# Reading a minibinder interface, side chain by side chain

The target is a DUF1018 domain-containing protein from Weeksellaceae.

Target sequence: MATIKKLQTLFSKKGFTTEERHEVIYNFTGGRTQSSRELNRQELIDLCNALEGIKKSKTKLISTCLSILEVEGIHRPNEPILEFTEKGARPNPFGHLNKWMLERSIYKKPLAFHSVSELEVLLRQLHKLAENNKKSAKKFGNKAYWNKADKLKNLN

Starting minibinder: MTIDERFDMLHRKISRLIAEADREGGRSSKEYFKARTAMFMLAEAYFMDDEDEFDYVEELLAE

The predicted pose of the binder on its target:
């Protein structure tokens, strides 16, 4: 059932800032309000449905980003990073992904916290990265492909 | 069923789907990346501790 609580949960799960939430509501109501508390029942139903459609679009973009990141050797889920906690070593299969996302990606934040618009920009960065790697491989021949032993070391 | 038990059940199912997709079509196949995306979403569902996110993972797998 569409409720203010459900709407706020959908905004939070999608990583909307307070400003983005207010802008979405303002635009959705044609400039009438920025407050979810002022939405009528039909508006709550419609906005919840729209945000769920955005979730499915976001999932498709995430899948495309993950595919490029794995092909380019940035996301390495079979080479988990061991994280040492008070309870011992814990494997993190997203460790390489998260490191690259925080240090090298355009928005410097985890993949899950991107909006649809941010994912579209990130996808352009990833396509450019893949294209540059392809050009580098052609320019340097065997050097650009790395020898097999070096690649296996990075996978382990 | 506890959240840890639900996570473990889905993790095993998705891990098997990843292995099957890798064997059948390789790591460039659509089935492989569909399963990898479901694993990513499962990790997010567990972090958020949210039944609706776990339900979404199951919807992804049913597609």
């Amino acid at each position: 059932m569409a409720t203010i609580k459900k709407l706020q949960t959908l905004f939070s799960k999608k990583g909307f800032t307070t400003e983005e939430r207010h802008e979405v509501i303002y635009n959705f109501t044609g400039g009438r309000t920025q407050s979810s508390r002022e939405l009528n029942r039909q508006e709550l139903i419609d906005l919840c449905n729209a945000l769920e459609g955005i979730k499915k679009s976001k999932t498709k973009l995430i899948s495309t980003c993950l595919s490029i990141l794995e092909v380019e050797g940035i996301h390495r889920p079979n080479e988990p990073i061991l994280e040492f906690t008070e309870k011992g070593a814990r494997p993190n299969p997203f460790g390489h992904l998260n490191k690259w996302m925080l240090e090298r990606s355009i928005y410097k934040k985890p993949l899950a916290f991107h909006s649809v618009s941010e994912l579209e920009v990130l996808l352009r960065q990833l396509h450019k990265l893949a294209e540059n790697n392809k050009k580098s491989a052609k320019k340097f021949g065997n050097k650009a492909y790395w020898n097999k032993a070096d690649k296996l070391k990075n996978l382990n | 069923m506890t959240i840890d038990e639900r996570f473990d059940m889905l993790h095993r199912k998705i891990s098997r789907l990843i292995a099957e997709a890798d064997r059948e079509g390789g790591r460039s196949s659509k089935e492989y990346f569909k399963a990898r995306t479901a694993m990513f979403m499962l990790a997010e569902a567990y972090f958020m501790d949210d039944e609706d996110e776990f339900d979404y993972v199951e919807e992804l797998l049913a597609e």

All structures and outcomes here are computed rather than measured, with each effect reflecting how a predicted interface is rated.

## Helix 2 and its flanks

Q: What does the binder candidate F40L/E53D do to complex formation?

A: Complex formation is predicted to be disfavoured relative to the starting design, which remains the current lead. On helix 2, F40 nestles among target I62, L66, F94, L111 and A112, while E53 on helix 3 forms salt bridges with target K13 and K55. The candidate cannot be placed reliably on the target. Both new side chains are smaller, so either may fall short of its partners.

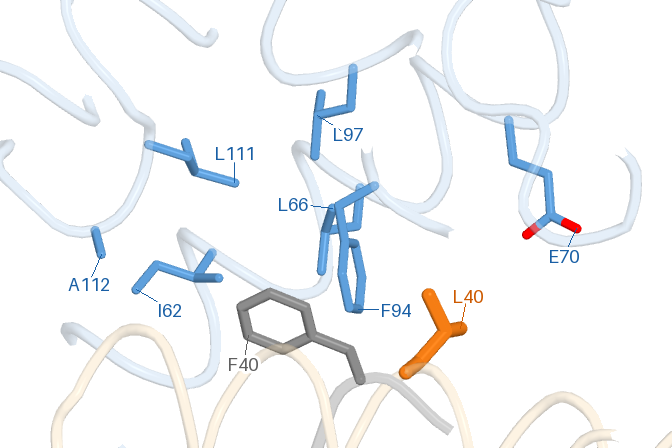
F40L near target I62, L66 and F94, with the old side chain gray, the new one orange and target residues blue. Only one of the repeated predictions is pictured each time, with dashes for its possible hydrogen bonds; the text follows the consensus of the predictions, so the two can differ.

Q: Is M9E/F33K/M41L/E53Q predicted to strengthen or weaken binding?

A: It is predicted to weaken it. In the current lead, F33 rests on target S67, M41 lies against target T59 and I62, and M9 has no steady partner. The replacements add charges, reshape a hydrophobic contact and neutralise binder E53, but the resulting pose is too uncertain to show which matters.

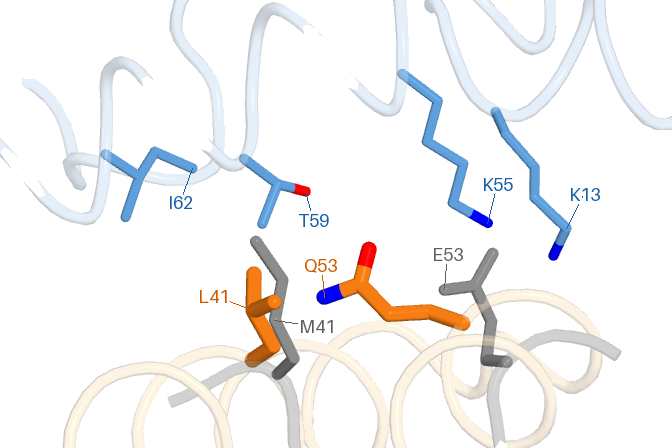
E53Q and M41L with target K13, K55, T59 and I62.

Q: In which direction does R27H/M48E push binding?

A: Downward, in the prediction. The binder's loop residue R27 only grazes target E70 and N78, and M48 leans on target K13. Glutamate might seem a good partner for that lysine, yet no dependable pose emerges, and these modest contacts do not explain the decline.

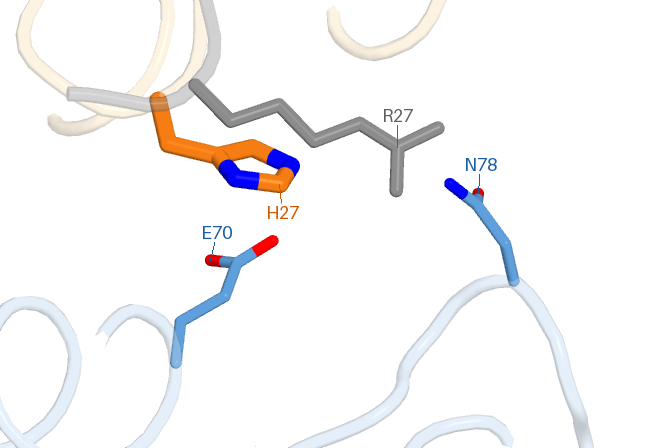
R27H beside target E70 and N78.

Q: Does R36V/F40V/A43V/E53D compromise binding relative to the current lead?

A: Yes, predicted binding suffers. Binder R36 pairs with target E70 and touches P77, while binder F40 and A43 both meet target F94. Valine offers neither arginine's charge nor phenylalanine's broad surface, and aspartate shortens the acid at position 53. Any of these could contribute to the unsettled pose.

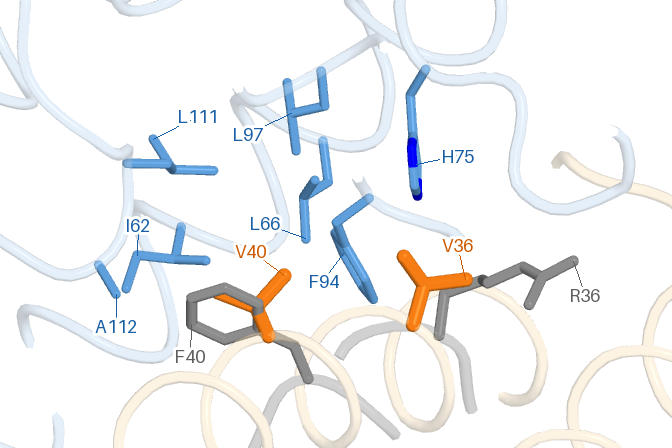
F40V and R36V with target I62, L66, H75 and F94.

Q: How does F40A/E44F affect complex formation?

A: It is predicted to be disfavoured. Alanine removes the binder ring that fills the target's hydrophobic patch, and phenylalanine replaces a glutamate resting on target A112. The binder's placement becomes uncertain, suggesting that a ring one helical turn away is no substitute for F40.

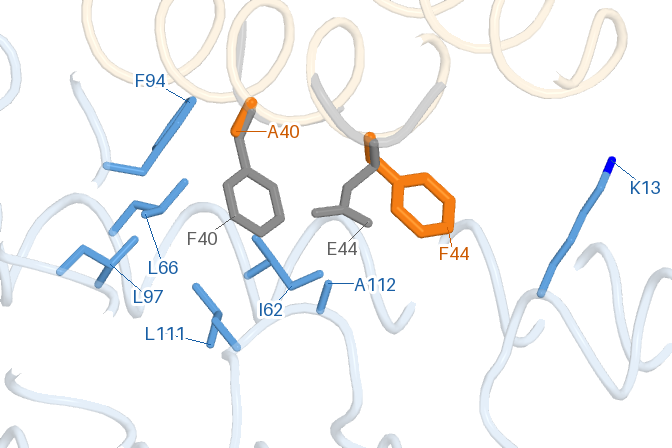
F40A and E44F laid onto the earlier pose, near target L66, F94 and A112.

Q: Should F33T/R36W/F47K/E53Q strengthen or weaken binding?

A: It is predicted to strengthen it greatly, and all four replacements enter the current lead. W36 trades the salt bridge to target E70 for packing against target P77, P93 and F94, whose rings suit a broad indole. T33 only brushes target S63 and S67, and position 47 still lacks a steady partner. Q53 hydrogen-bonds to target K55 in place of the earlier salt bridges.

Elsewhere, binder Y32 switches from target E70 to N78, and binder D52 settles against target K13. No single replacement can take the credit.

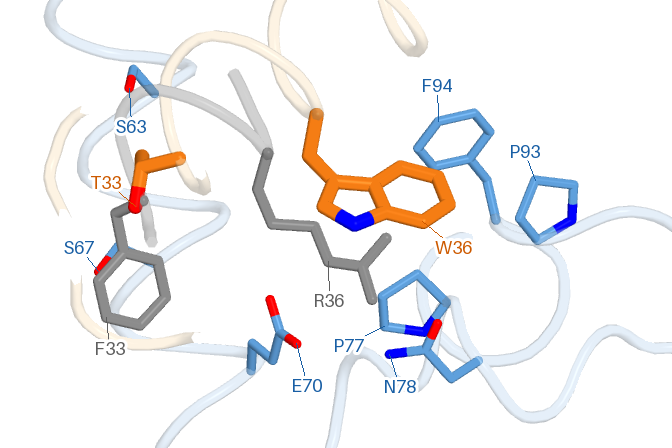
R36W and F33T with target S63, S67, E70, P77, P93 and F94.

Q: Which way does W36R alone move binding?

A: Sharply downward, by prediction. Restoring arginine removes the indole lying against target P77, P93 and F94, and no reliable pose remains. In this background, tryptophan's packing appears to be important for holding the binder in place.

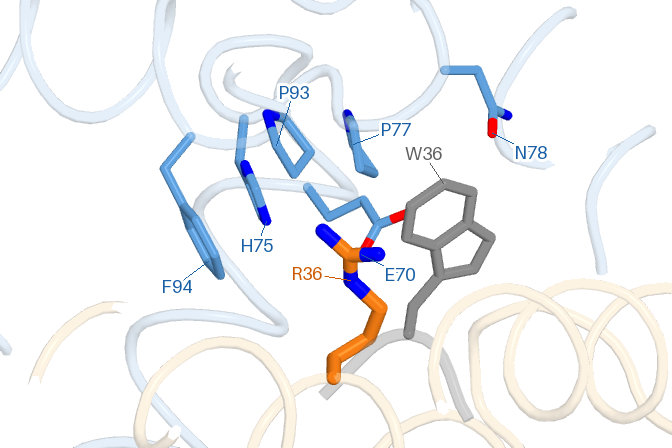
W36R with target E70, P77, P93 and F94.

Q: Does R27K/M41L/D52E/Y56L compromise binding?

A: Yes, the predicted loss is large. Binder D52 hydrogen-bonds to the backbone of target K13 and K14, an arrangement a longer acid might upset. Binder Y56 lies on target K55 and T59 and hydrogen-bonds to the latter, which leucine's side chain cannot do. With binder M41 and R27 also changed and the pose unresolved, the cause stays open.

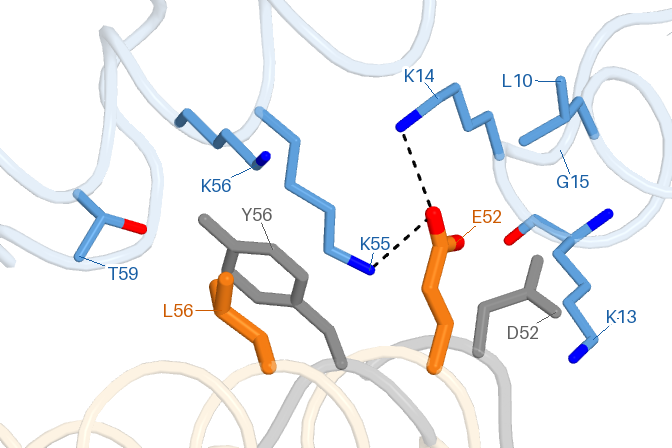
D52E and Y56L with target K13, K14, K55 and T59.

## The target's strands and the interface rim

Q: What happens to complex formation with A43W?

A: It is predicted to be favoured, and W43 joins the current lead. Alanine reaches only target F94, whereas tryptophan spreads across R90, P91, N92, P93 and F94. Binder D4 gains a salt bridge to target R90, Y32 returns from target N78 to E70, and D52 stops packing against target K13. The gain belongs to this one replacement, probably because the indole covers strand and loop surface beyond a methyl group's reach.

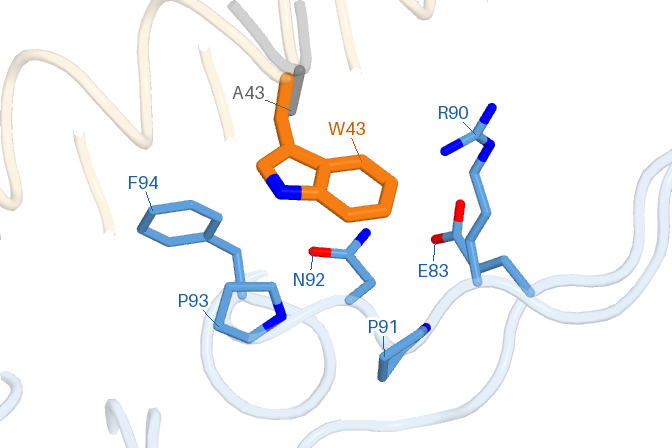
A43W beside target R90, P91, N92, P93 and F94.

Q: Is D4G/T37I/M39F/E63F expected to strengthen or weaken binding?

A: It is expected to weaken it greatly. G4 gives up salt bridges to target K87 and R90, and I37 still touches target S63 but has no hydroxyl to bond with it. F39 reaches target P93 as well as F94, while F63 finds no steady partner. The pose shifts and binder Y32 leaves target E70, so lost polar contacts may outweigh the extra packing.

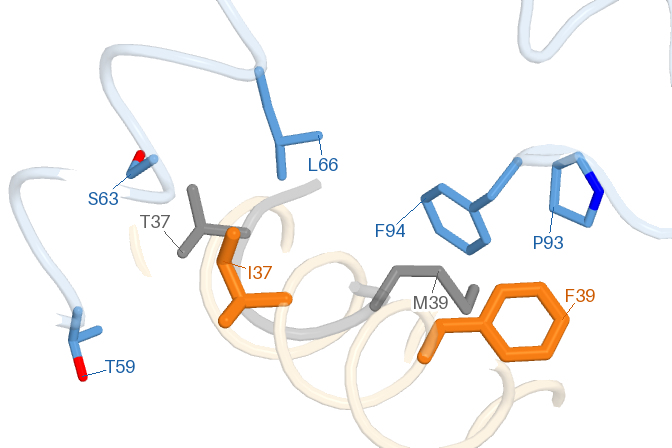
T37I and M39F with target S63, P93 and F94.

Q: In which direction does Y32F/D52N/Y56F/E59R push binding?

A: Steeply downward, as modelled. Binder Y32 and Y56 hydrogen-bond to target E70 and T59 respectively, and phenylalanine lacks their hydroxyl. Binder D52, now bonded to target T9, loses its charge. E59R could relieve repulsion from target E52, but the combination yields no trustworthy pose.

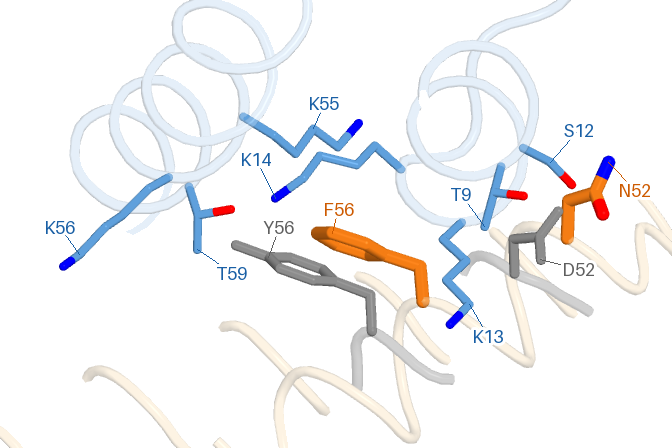
Y56F and D52N with target T9, K13, K55 and T59.

Q: Does D4E/K47R compromise binding relative to the current lead?

A: No, predicted binding is about the same, and the current lead stays. Both replacements conserve charge, yet E4 only skims target K87 and R90, and R47 exchanges a salt bridge with target E83 for contact with target F113. Those particular salt bridges seem dispensable, or else the new contact compensates.

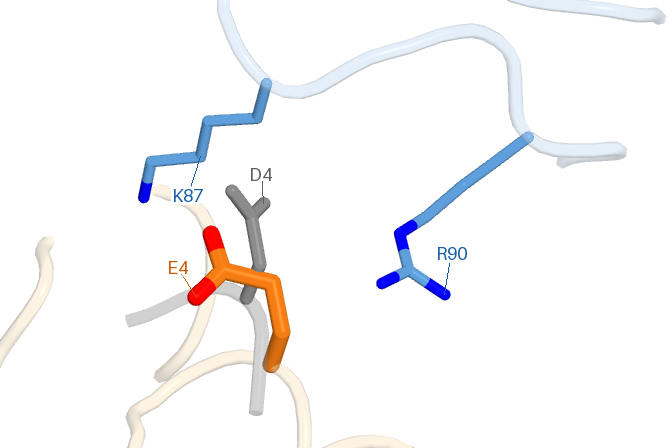
D4E beside target K87 and R90.

Q: What does T33H/L60S do to complex formation?

A: It is predicted to be strongly disfavoured. T33 sits against target S63, whereas the bulkier histidine makes only glancing contact with S63 and S67. Small, polar S60 loses leucine's packing on target T59, and binder Y32 lets go of target E70. Loosening at either site could be responsible.

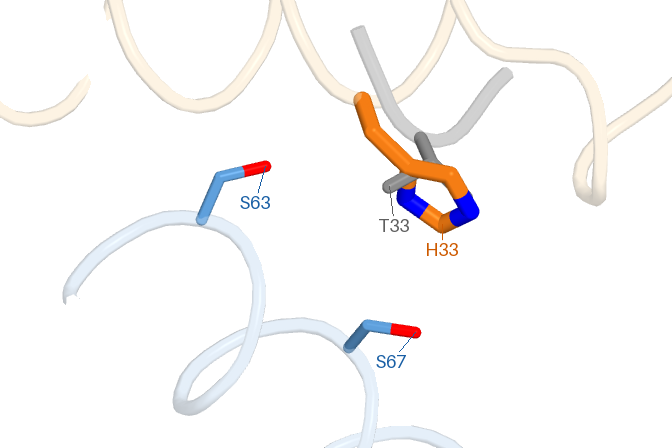
T33H beside target S63 and S67.

Q: Is D8E/M39V/K47Q/E63K predicted to strengthen or weaken binding?

A: It is predicted to weaken it substantially. Binder D8 and K47 form salt bridges with target R90 and E83 respectively, M39 touches target F94, and E63 has no steady partner. Valine is shorter than methionine and less suited to a helix, and glutamine is uncharged. These are only possible causes, since the candidate's placement is unreliable.

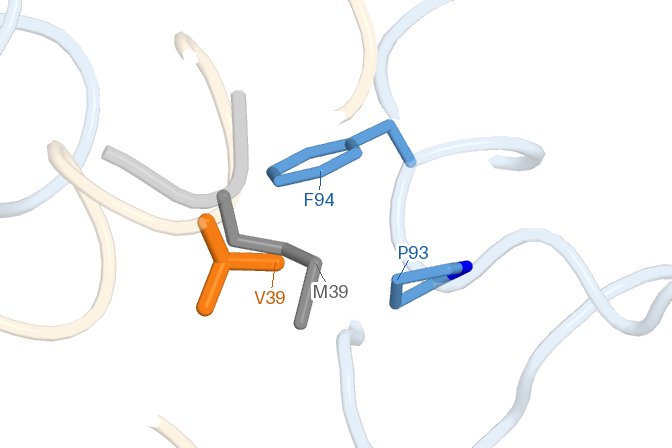
M39V beside target P93 and F94.

## Along the target's helices

Q: Which way does M48R/Y56E move binding?

A: Downward, in the prediction. E56 stays against target K55 but loses tyrosine's hydrogen bond to target T59, and binder M41 comes away from target T59 and I62. New contacts, from binder R48 to target F113 and from binder E59 to target K55, apparently fail to make up the difference.

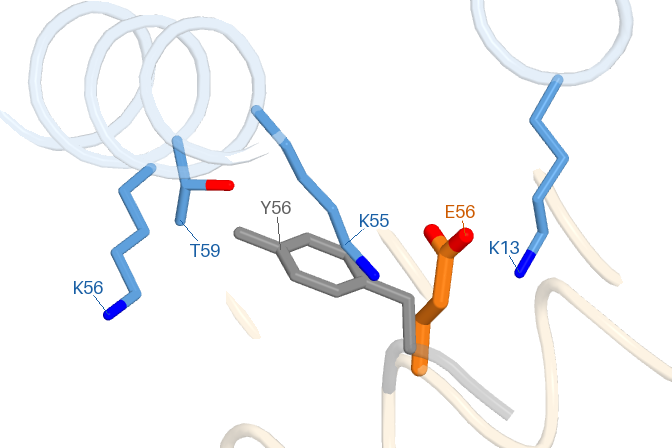
Y56E with target K55, K56 and T59.

Q: Does W36R/Q53E compromise binding?

A: No, it is a predicted improvement, and both replacements pass into the current lead. R36 leaves the tryptophan's site to lie along target L66 and S67 and pair with E70. E53 turns a hydrogen bond with target K55 into salt bridges with K14 and K55, and binder D52 gains one with target K13.

W36R alone was very costly earlier, but here it has both W43 and E53 for company. Perhaps W43 now covers target P93 and F94, freeing position 36 to pair charges, or perhaps the restored acid supplies the gain.

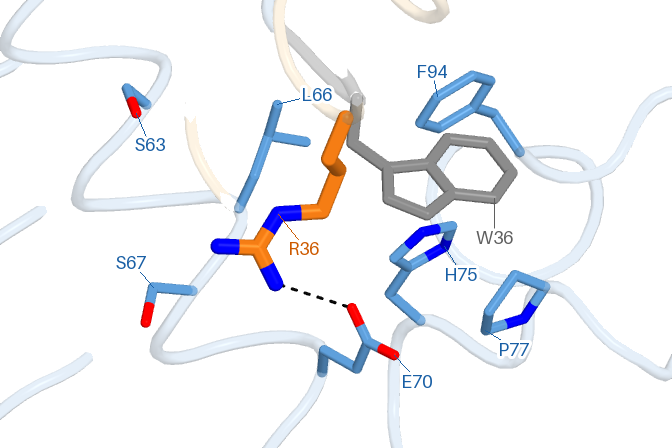
W36R with target L66, S67, E70, P77 and F94.

Q: How does R27K/F40R/E44F/Y46L affect complex formation?

A: It is predicted to be heavily disfavoured. In the current lead, R27 pairs with target E70, E44 touches target A112, and Y46 hydrogen-bonds to target R90. F40R would also put a charge into the target's hydrophobic patch. That is a plausible culprit, though four replacements and no settled pose leave it unproven.

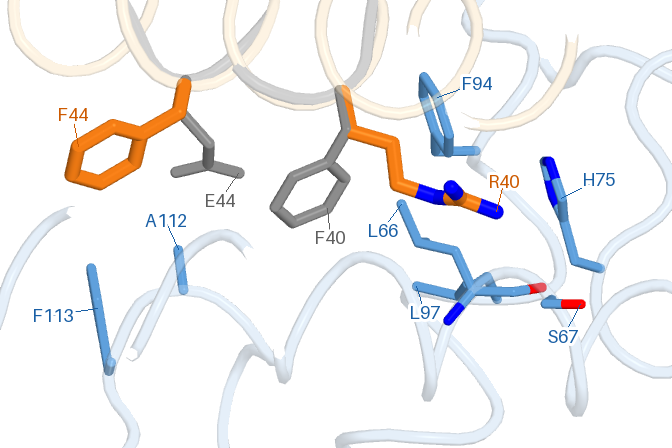
F40R and E44F laid onto the earlier pose, near target L66, F94 and A112.

Q: Should F40L alone strengthen or weaken binding?

A: It is predicted to weaken it greatly. Leucine keeps target F94 and L111 but no longer reaches I62, L66 or A112. Among other adjustments, binder M41 loses target T59, and binder D52 loses its salt bridge to target K13. Being hydrophobic seems insufficient here, as the patch appears to need the ring's size and shape.

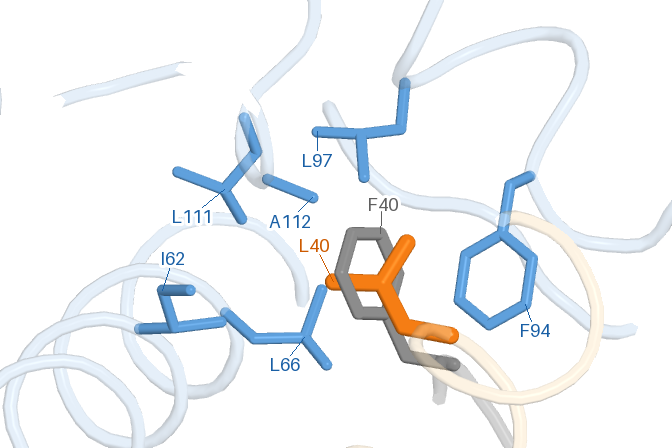
F40L among target I62, L66, F94, L111 and A112.

Q: In which direction does L60P push binding?

A: Far downward, as computed. Position 60 loses its contact with target T59, the pose shifts, and binder Y56 no longer hydrogen-bonds to that threonine. Packing also disappears between binder T37 and target S63, and between binder D50 and target K13. Proline may distort the end of helix 3 as well as removing leucine's contact.

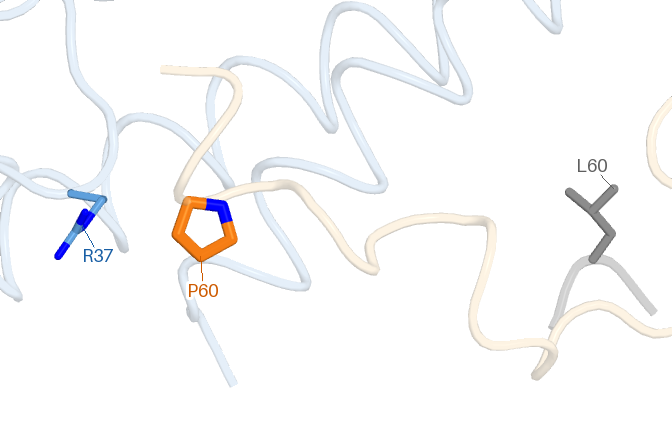
L60P, with the old binder laid onto the new pose and target R37 drawn.

## The interface as a whole

The best design overall is the current lead after W36R/Q53E. Since those replacements restore starting residues, it differs from the start only by F33T/A43W/F47K. It has a confidently modelled interface and far better predicted binding than the start.

Final sequence: MTIDERFDMLHRKISRLIAEADREGGRSSKEYTKARTAMFMLWEAYKMDDEDEFDYVEELLAE

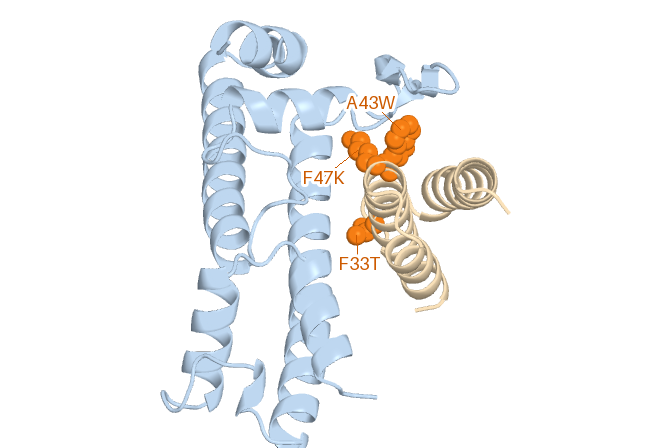
The final complex, with the target pale blue, the binder pale orange and side chains that differ from the start as orange spheres.

The predictions favour an aromatic centre on binder helix 2, with F40 in the patch formed by target I62, L66, F94, L111 and A112, and W43 across target R90 to F94. Single replacements support both choices, and binder M39 and M41 extend the packing.

Around that centre, where the evidence comes mostly from grouped replacements, they favour complementary polar groups. Binder R27, Y32 and R36 meet target E70, and binder T37 bonds to target S63. Binder D4, D8 and Y46 address target R90, while the acids D50, D52 and E53 face the target's K13, K14 and K55. Binder Y56 and L60 supply a hydroxyl and a hydrophobic side chain for target T59. Position 36 depends on context, with tryptophan preferred alongside binder A43 and Q53, and arginine working alongside W43 and E53.

The predictions argue against a smaller or charged residue at binder position 40, against proline at 60 and, more tentatively, against removing the hydroxyls at 32, 37 and 56.